Client: A lone tryptophan borders the site on this target, next to a helix rich in glycine and basic residues. The protein is a bacterial small, acid-soluble spore protein of the alpha/beta type.

The target sequence is MAKKKEEKIDLNNIPEEEKVKYEIAEELGLLDKVLDSGWKSLSAKETGRIGGLMTKRKRENERKKNA

The starting minibinder, 78 residues long, is SNELEKELREPFIEWLKENGGTLSPDEAEKILKDFVKAVENIGVINEEAFQAYVEEYDEPEEIRAVLKLWELYLKAQQ

Backbone model:
């Protein structure tokens, strides 16, 4: 397997929709783990919390647009 | 194509007729879509992940809806 797809995540080139996921991971202290080992390295609890906070952050952002 | 969303939609909408309280159709649609994305895109696929997921909802009617979706998801996995 000579081809290696390097997981070089450039936080400045992340699509807007995905930025919230990485911001949440950073706030939870999980960003280094994600960058080193990928999203699948997270525990079930970590995964669920990110999913829930993404939903919550999306609602907060929509309120700001409509306020 | 989102086969999970399609599978959950009908029983969820049916449940909402008697249990949705003041949730609007638009709010229910968002809850359904957000839950499906959490399962498929984030990986909320077991009880521990789900418990952490649902803790971020604050409104009782939303929490009940998310709990129902989890029940329906588990039945779909059988």
């Amino acid at each position: 397997m000579a081809k290696k797809k390097e997981e070089k995540i450039d936080l400045n080139n992340i699509p807007e929709e995905e930025k919230v996921k990485y911001e949440i991971a950073e706030e939870l202290g999980l960003l280094d783990k994600v960058l080193d080992s990928g999203w699948k390295s997270l525990s079930a609890k970590e995964t669920g919390r990110i999913g829930g906070l993404m939903t919550k952050r999306k609602r907060e952002n929509e309120r700001k647009k409509n306020a | 194509s989102n086969e999970l969303e399609k599978e959950l939609r009908e029983p969820f909408i049916e449940w909402l007729k008697e249990n949705g309280g003041t949730l609007s159709p638009d709010e229910a649609e968002k809850i359904l879509k957000d839950f499906v994305k959490a399962v498929e895109n984030i990986g909320v696929i077991n009880e521990e992940a789900f418990q952490a997921y649902v803790e971020e909802y604050d409104e009782p009617e939303e929490i009940r809806a998310v709990l129902k979706l989890w029940e329906l998801y588990l039945k779909a996995q059988q």

Consultant: Every structure and effect we discuss is a computed prediction, and none rests on a binding measurement.

Client: The first candidate puts D34T and E56I into the binder. What happens?

Consultant: Predicted affinity decreases. D34, in binder helix 2, forms a salt bridge with target K58, while E56, in helix 3, rests against target G52 and L53. Both acids give way to beta-branched residues, which tend to suit helices less well, but the candidate has no reliable pose to show which matters.

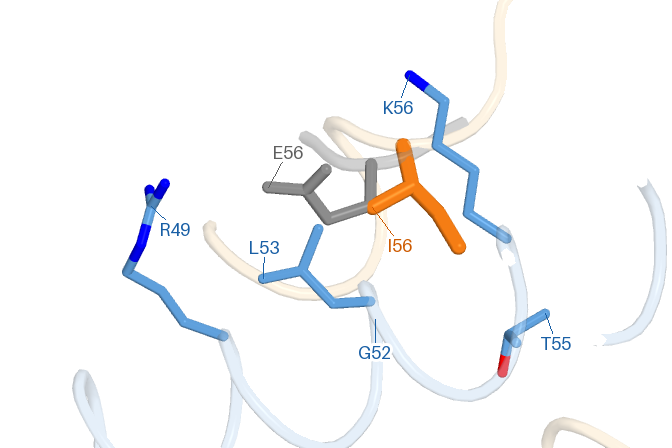
E56I near target R49, G52 and L53, with the old side chain gray, the new one orange and target residues blue. Each close-up shows one of several predicted models, with close polar atoms joined by dashes; the description keeps to bonds found in a majority of the models.

Client: What about N46M with E48F?

Consultant: This is a predicted loss. The binder's loop residue N46 only grazes target A44, and E48 lies against target A44 and K45. Phenylalanine removes a negative charge near that lysine, a possible cost, though the new arrangement is too uncertain to read.

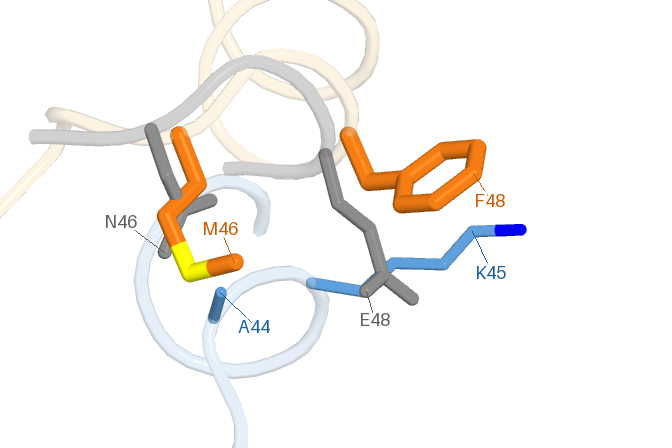
E48F and N46M beside target A44 and K45.

Client: And A52L, E56D and Y57D together?

Consultant: Predicted affinity decreases sharply. Binder A52 sits against target K45 and G48, E56 against G52 and L53, and Y57 against T55. Glycine lets helices approach closely, so leucine may be too bulky, while the aspartates shorten two contacting side chains. Without a dependable pose, these remain inferences.

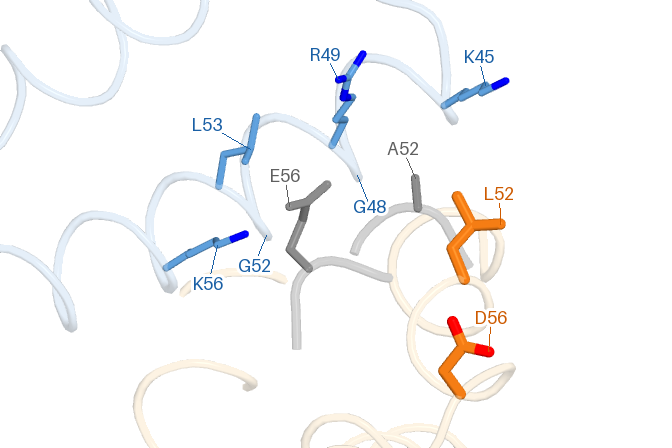
A52L and E56D, laid onto the baseline pose, near target K45, G48, G52 and L53.

Client: How do K30T and K75E fare?

Consultant: Predicted affinity is essentially unchanged, so the starting design remains the baseline. Threonine gives up the salt bridge from binder K30 to target E62, and position 75, in helix 4, has no lasting target contact either way. That bridge appears dispensable.

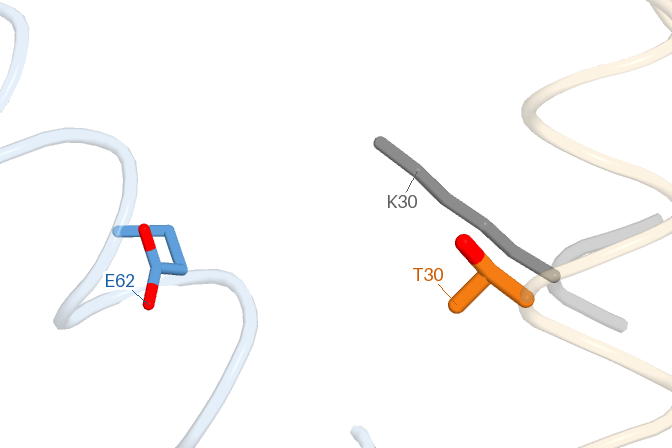
K30T beside target E62.

Client: What follows from Y53E with Y57L?

Consultant: A large predicted loss, with no trustworthy placement of the binder. Its Y53, in helix 3, covers target G48, G51 and G52. Glycines leave a flat patch of exposed backbone that plausibly suits a ring better than a carboxylate. Y57L also alters a contact with target T55, so the blame cannot be assigned.

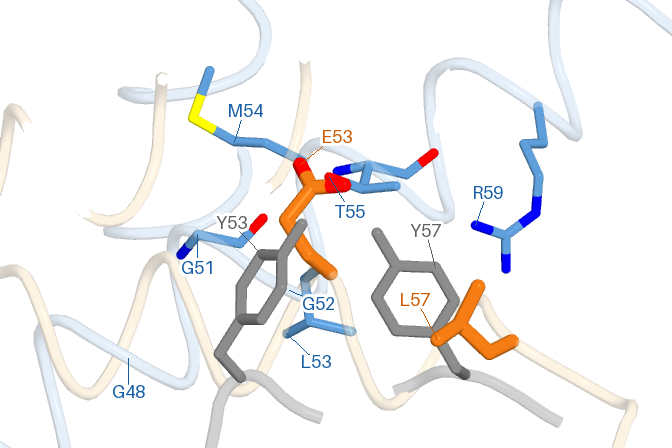
Y53E and Y57L, laid onto the baseline pose, with target G48, G51, G52 and T55.

Client: Suppose the substitutions are D34E and A52I.

Consultant: Predicted affinity decreases steeply, and the pose is unresolved. Glutamate keeps the charge that binder D34 offers target K58, whereas isoleucine puts a branched side chain where alanine fits against target K45 and G48. Crowding at binder position 52 seems the likelier cause, consistent with the leucine candidate.

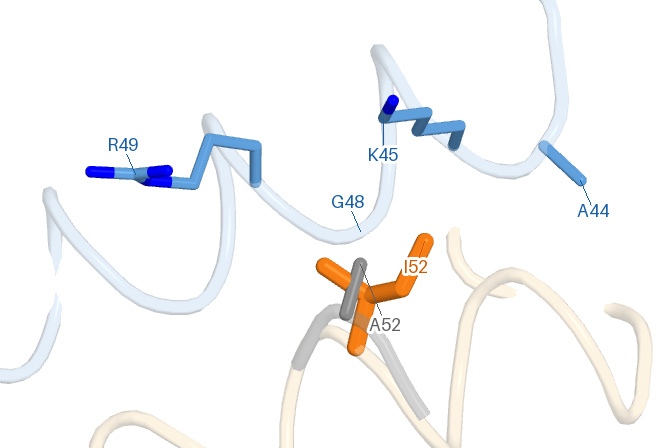
A52I among target A44, K45, G48 and R49.

Client: K30T comes up again, now with N41H. What is the result?

Consultant: Predicted affinity increases, and both substitutions enter the baseline. Binder position 30 trades its bridge to target E62 for a faint touch on K58, and binder K37 no longer sits close to that like-charged lysine. Position 41, in helix 2, makes no persistent target contact before or after. Since K30T with K75E is neutral, the contacts do not really explain this gain.

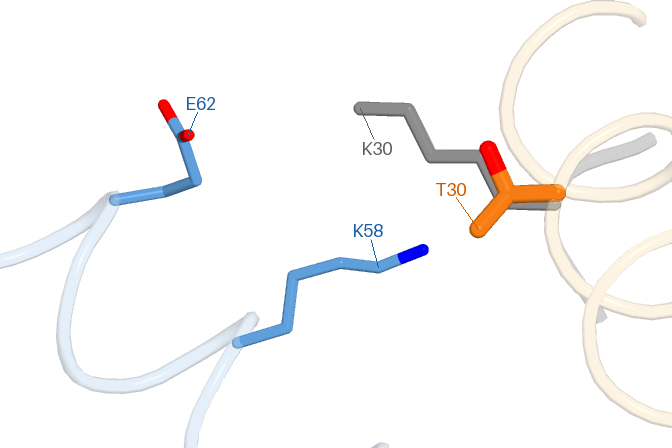
K30T with target K58 and E62.

Client: Next are E18K, A38S and E62D in the binder.

Consultant: They bring a predicted gain, and all are carried forward. In helix 4, binder E62 pairs with target R59; the shorter D62 lies against R59 and bridges to both R59 and R63. Binder S38 now brushes target G51 and M54, while position 18 stays out of contact. Elsewhere, binder E27 gains a salt bridge to target R59, and T30 a hydrogen bond to target E62. Better pairing with the arginines is a reasonable explanation, though no substitution is isolated.

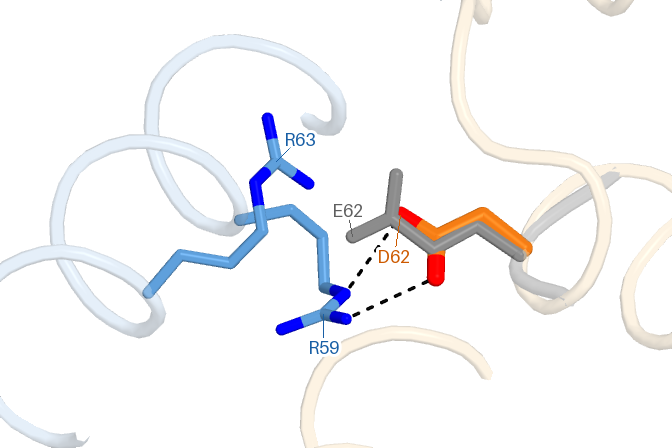
E62D with target R59 and R63, the old binder laid onto the new pose.

Client: What if S38A restores the alanine, alongside E56N?

Consultant: The predicted loss is large. In this baseline, binder E56 forms a salt bridge with target R49 besides touching G52 and L53, and neutral asparagine cannot keep that bridge. S38 has only marginal contacts, which points toward position 56, but no credible pose emerges to confirm it.

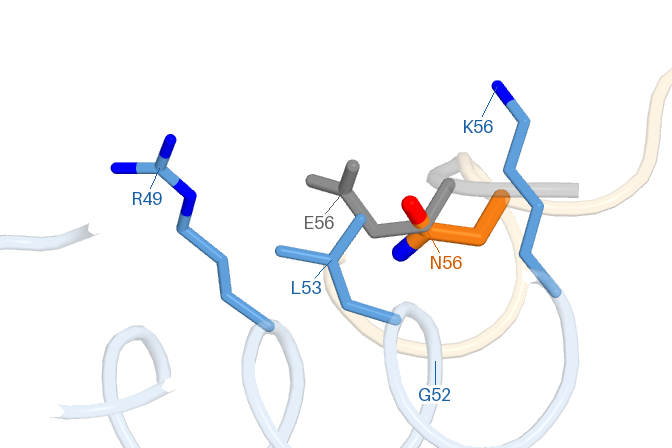
E56N near target R49, G52, L53 and K56.

Client: How does D34L with Y57L compare?

Consultant: Predicted affinity increases greatly, making this the baseline. Binder L34 lies against target M54, T55 and K58, as aspartate does, but without the salt bridge. Methionine, the threonine methyl and the lysine's carbon chain offer a fairly nonpolar surface that may suit leucine. In the binder's loop, position 57 shifts from target G52 and T55 to T55 and K56. A like-charge approach between binder K37 and target K58, which has reappeared, also goes. Either substitution could carry the gain.

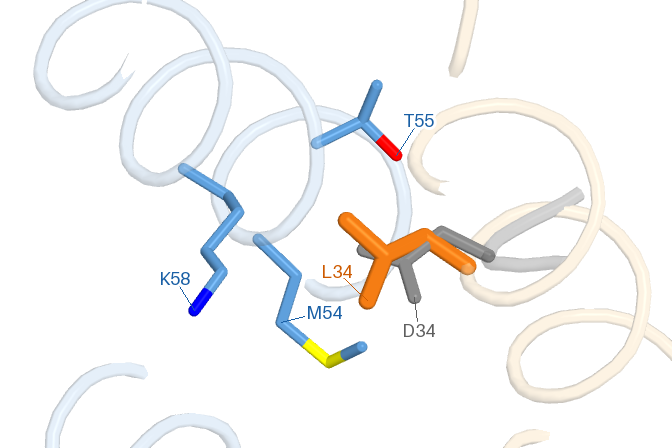
D34L against target M54, T55 and K58.

Client: And N2S with I31L?

Consultant: There is no appreciable predicted change, and neither is kept. Binder position 2 stays off the target. At position 31, in helix 2, both isomers rest against target R59, apparently doing the same job.

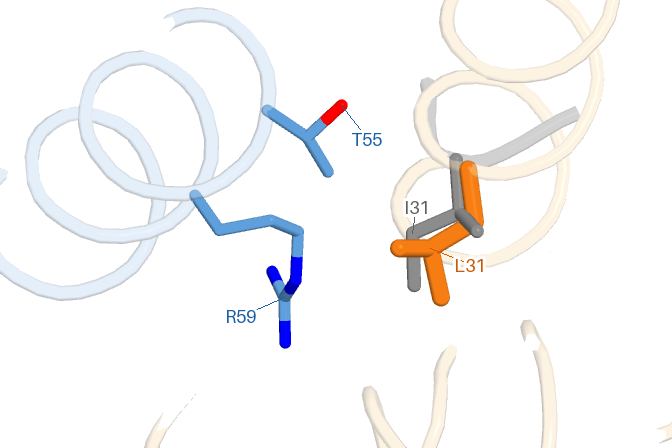
I31L beside target T55 and R59.

Client: What do S24T and F50L do?

Consultant: Predicted affinity holds level, so the baseline stands. Neither binder position, 24 in a loop or 50 in helix 3, engages the target steadily in either form. Binder Y53 gains some packing on target T55, while E56 loses some on target R49.

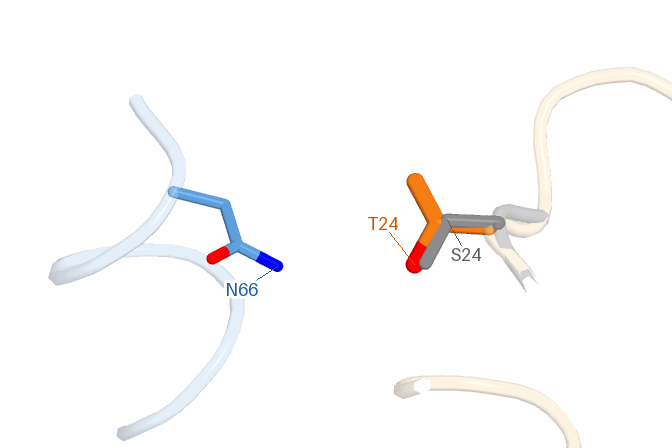
S24T with target N66.

Client: Another candidate combines S38A, E56T and D58F.

Consultant: It gives a large predicted loss and no reliable pose. Replacing binder D58 removes a negative charge near target E60, which might seem helpful, but threonine cannot reproduce E56's bridge to target R49. S38A again accompanies the change at 56, so their effects stay entangled.

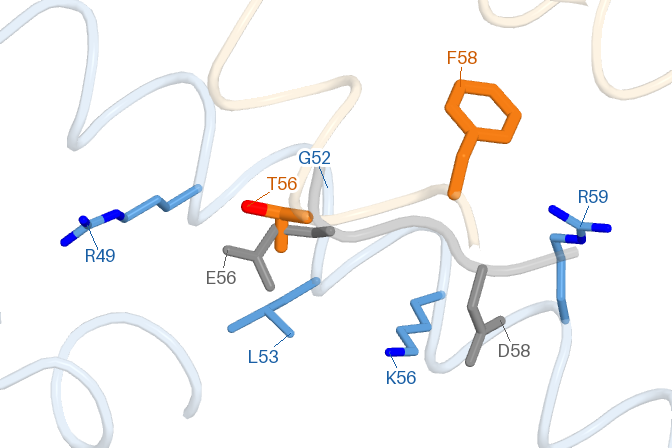
E56T and D58F near target R49, L53, K56 and R59.

Client: What about L34D with Y53E?

Consultant: Predicted affinity decreases. Binder D34 recovers its bridge to target K58, and E61 gains one to R59, but binder K37 loses its bridge to target E18 and approaches K58 again. Binder E53 still touches the three glycines, without tyrosine's ring or its hydrogen bond to target T55. The new charge pairs seem not to repay what is surrendered.

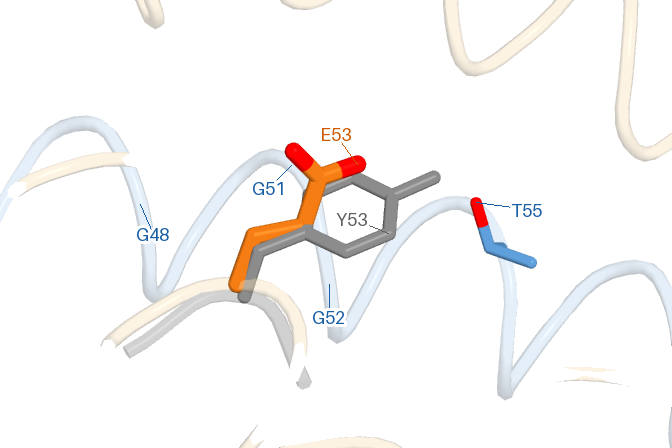
Y53E over target G48, G51, G52 and T55.

Client: And N46V with Y53T?

Consultant: Here the predicted loss is large. Binder position 46 skims target A44 as before. T53 hydrogen-bonds to the backbone of target G48 and touches G52, but no longer reaches G51 or T55. Binder I42 also loses target K21 and I50, and K37 loses M54. The smaller side chain at 53 probably covers too little of the glycine patch.

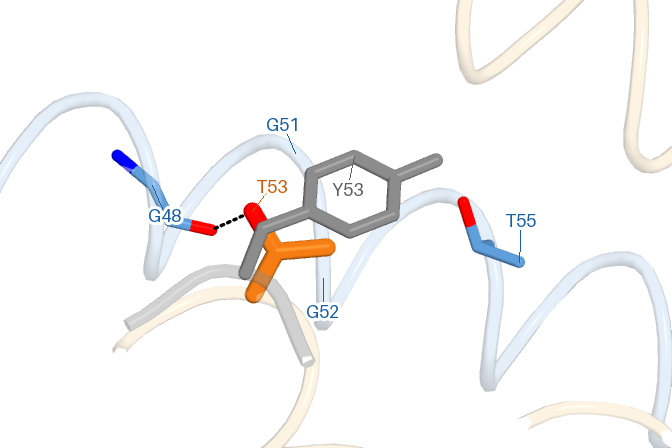
Y53T with target G48, G51, G52 and T55.

Client: How about S38L and D58Y?

Consultant: Predicted affinity decreases markedly. Binder L38 meets target T47, in place of serine's light contact with G51 and M54, and Y58 escapes target E60 but scarcely reaches T55. Binder K37 loses target M54 and a hydrogen bond to the E17 backbone, while I42 loses K21. Extra bulk at 38 may push helix 2 away, although the tyrosine could contribute.

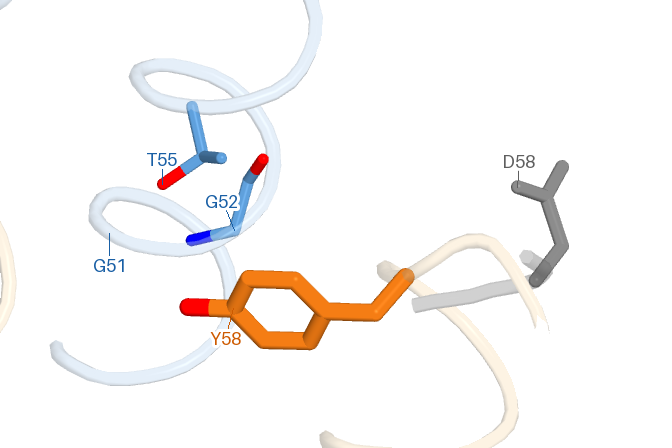
D58Y near target G51, G52 and T55, the old binder laid onto the new pose.

Client: What comes of I42Q, A52L and Y53V?

Consultant: A large predicted loss, with the binder's placement uncertain. Its I42, in helix 2, nestles among target K21, T47, I50, M54 and the tryptophan, W39. Glutamine brings a polar amide to that largely nonpolar pocket, while the other substitutions add bulk and remove a ring opposite the glycines. Any of them could be responsible.

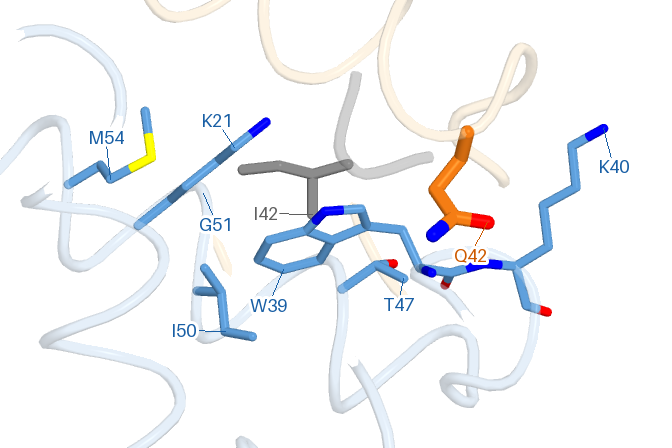
I42Q, laid onto the baseline pose, among target K21, W39, T47, I50 and M54.

Client: What is the effect of L34K with D58S?

Consultant: Predicted affinity stays about the same, and the baseline is retained. Binder K34 keeps target T55 and K58 but loses M54, while S58 exchanges the repulsion from target E60 for a glancing contact with K56. Position 34 evidently needs no acid, and lysine's carbon chain may partly stand in for leucine. The two substitutions could also offset each other.

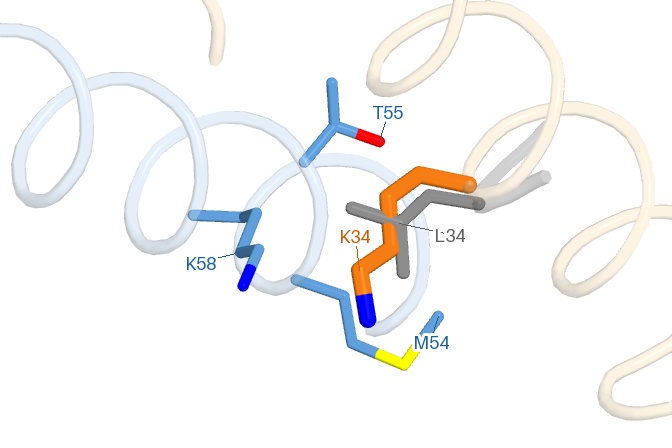
L34K beside target M54, T55 and K58.

Client: And K37E with E61D?

Consultant: Predicted affinity increases, and both are kept. Binder K37 pairs with target E18 and hydrogen-bonds to the E17 backbone; E37 pairs with target K21 instead, still resting on M54. Binder position 61 has no stable target contact in either form. Elsewhere, binder E59 gains a bridge to target R63, and E27 gains contact with target E62. An acid at 37 may better suit this generally basic face, but its share is not separated.

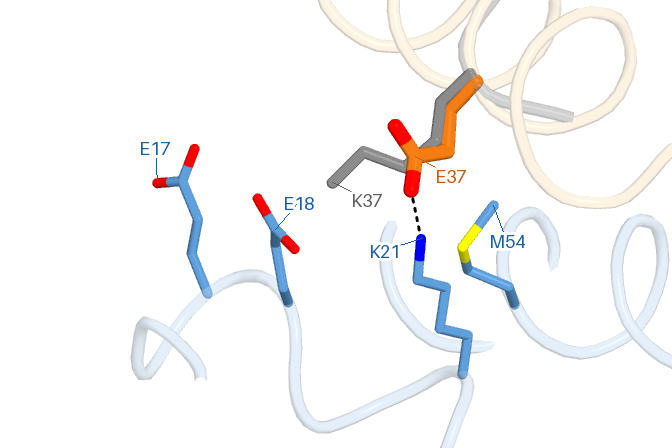
K37E with target E17, E18, K21 and M54.

Client: Which design comes out best overall?

Consultant: That last candidate, with a large predicted gain over the start. It carries E18K, K30T, D34L, K37E, A38S, N41H, Y57L, E61D and E62D.

Its sequence is SNELEKELREPFIEWLKKNGGTLSPDEAETILKLFVESVEHIGVINEEAFQAYVEELDEPDDIRAVLKLWELYLKAQQ

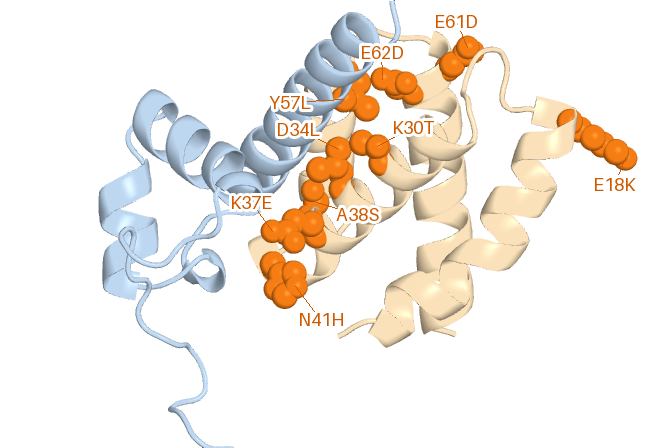
The final complex, with the target pale blue, the binder pale orange and side chains that differ from the start as orange spheres.

Client: So what does this target want from a binder?

Consultant: The predictions favor a close fit over target G48, G51 and G52, supplied by a small alanine at binder position 52 and a tyrosine at 53. Beside them, they favor nonpolar packing: binder I42 in the pocket by target W39, L34 against M54, T55 and K58, and L57 against T55 and K56, with a small serine at binder position 38.

Around that core, they favor acids facing the target's basic residues: binder E56 with R49, E37 with K21, and E27, E59 and D62 around R59 and R63. They disfavor candidates that enlarge binder positions 38 or 52, remove the ring at 53, replace E56 or make position 42 polar, although all of these lessons come from combined substitutions. Nor does every salt bridge need preserving: those from binder K30 and D34 both disappear as predicted affinity increases.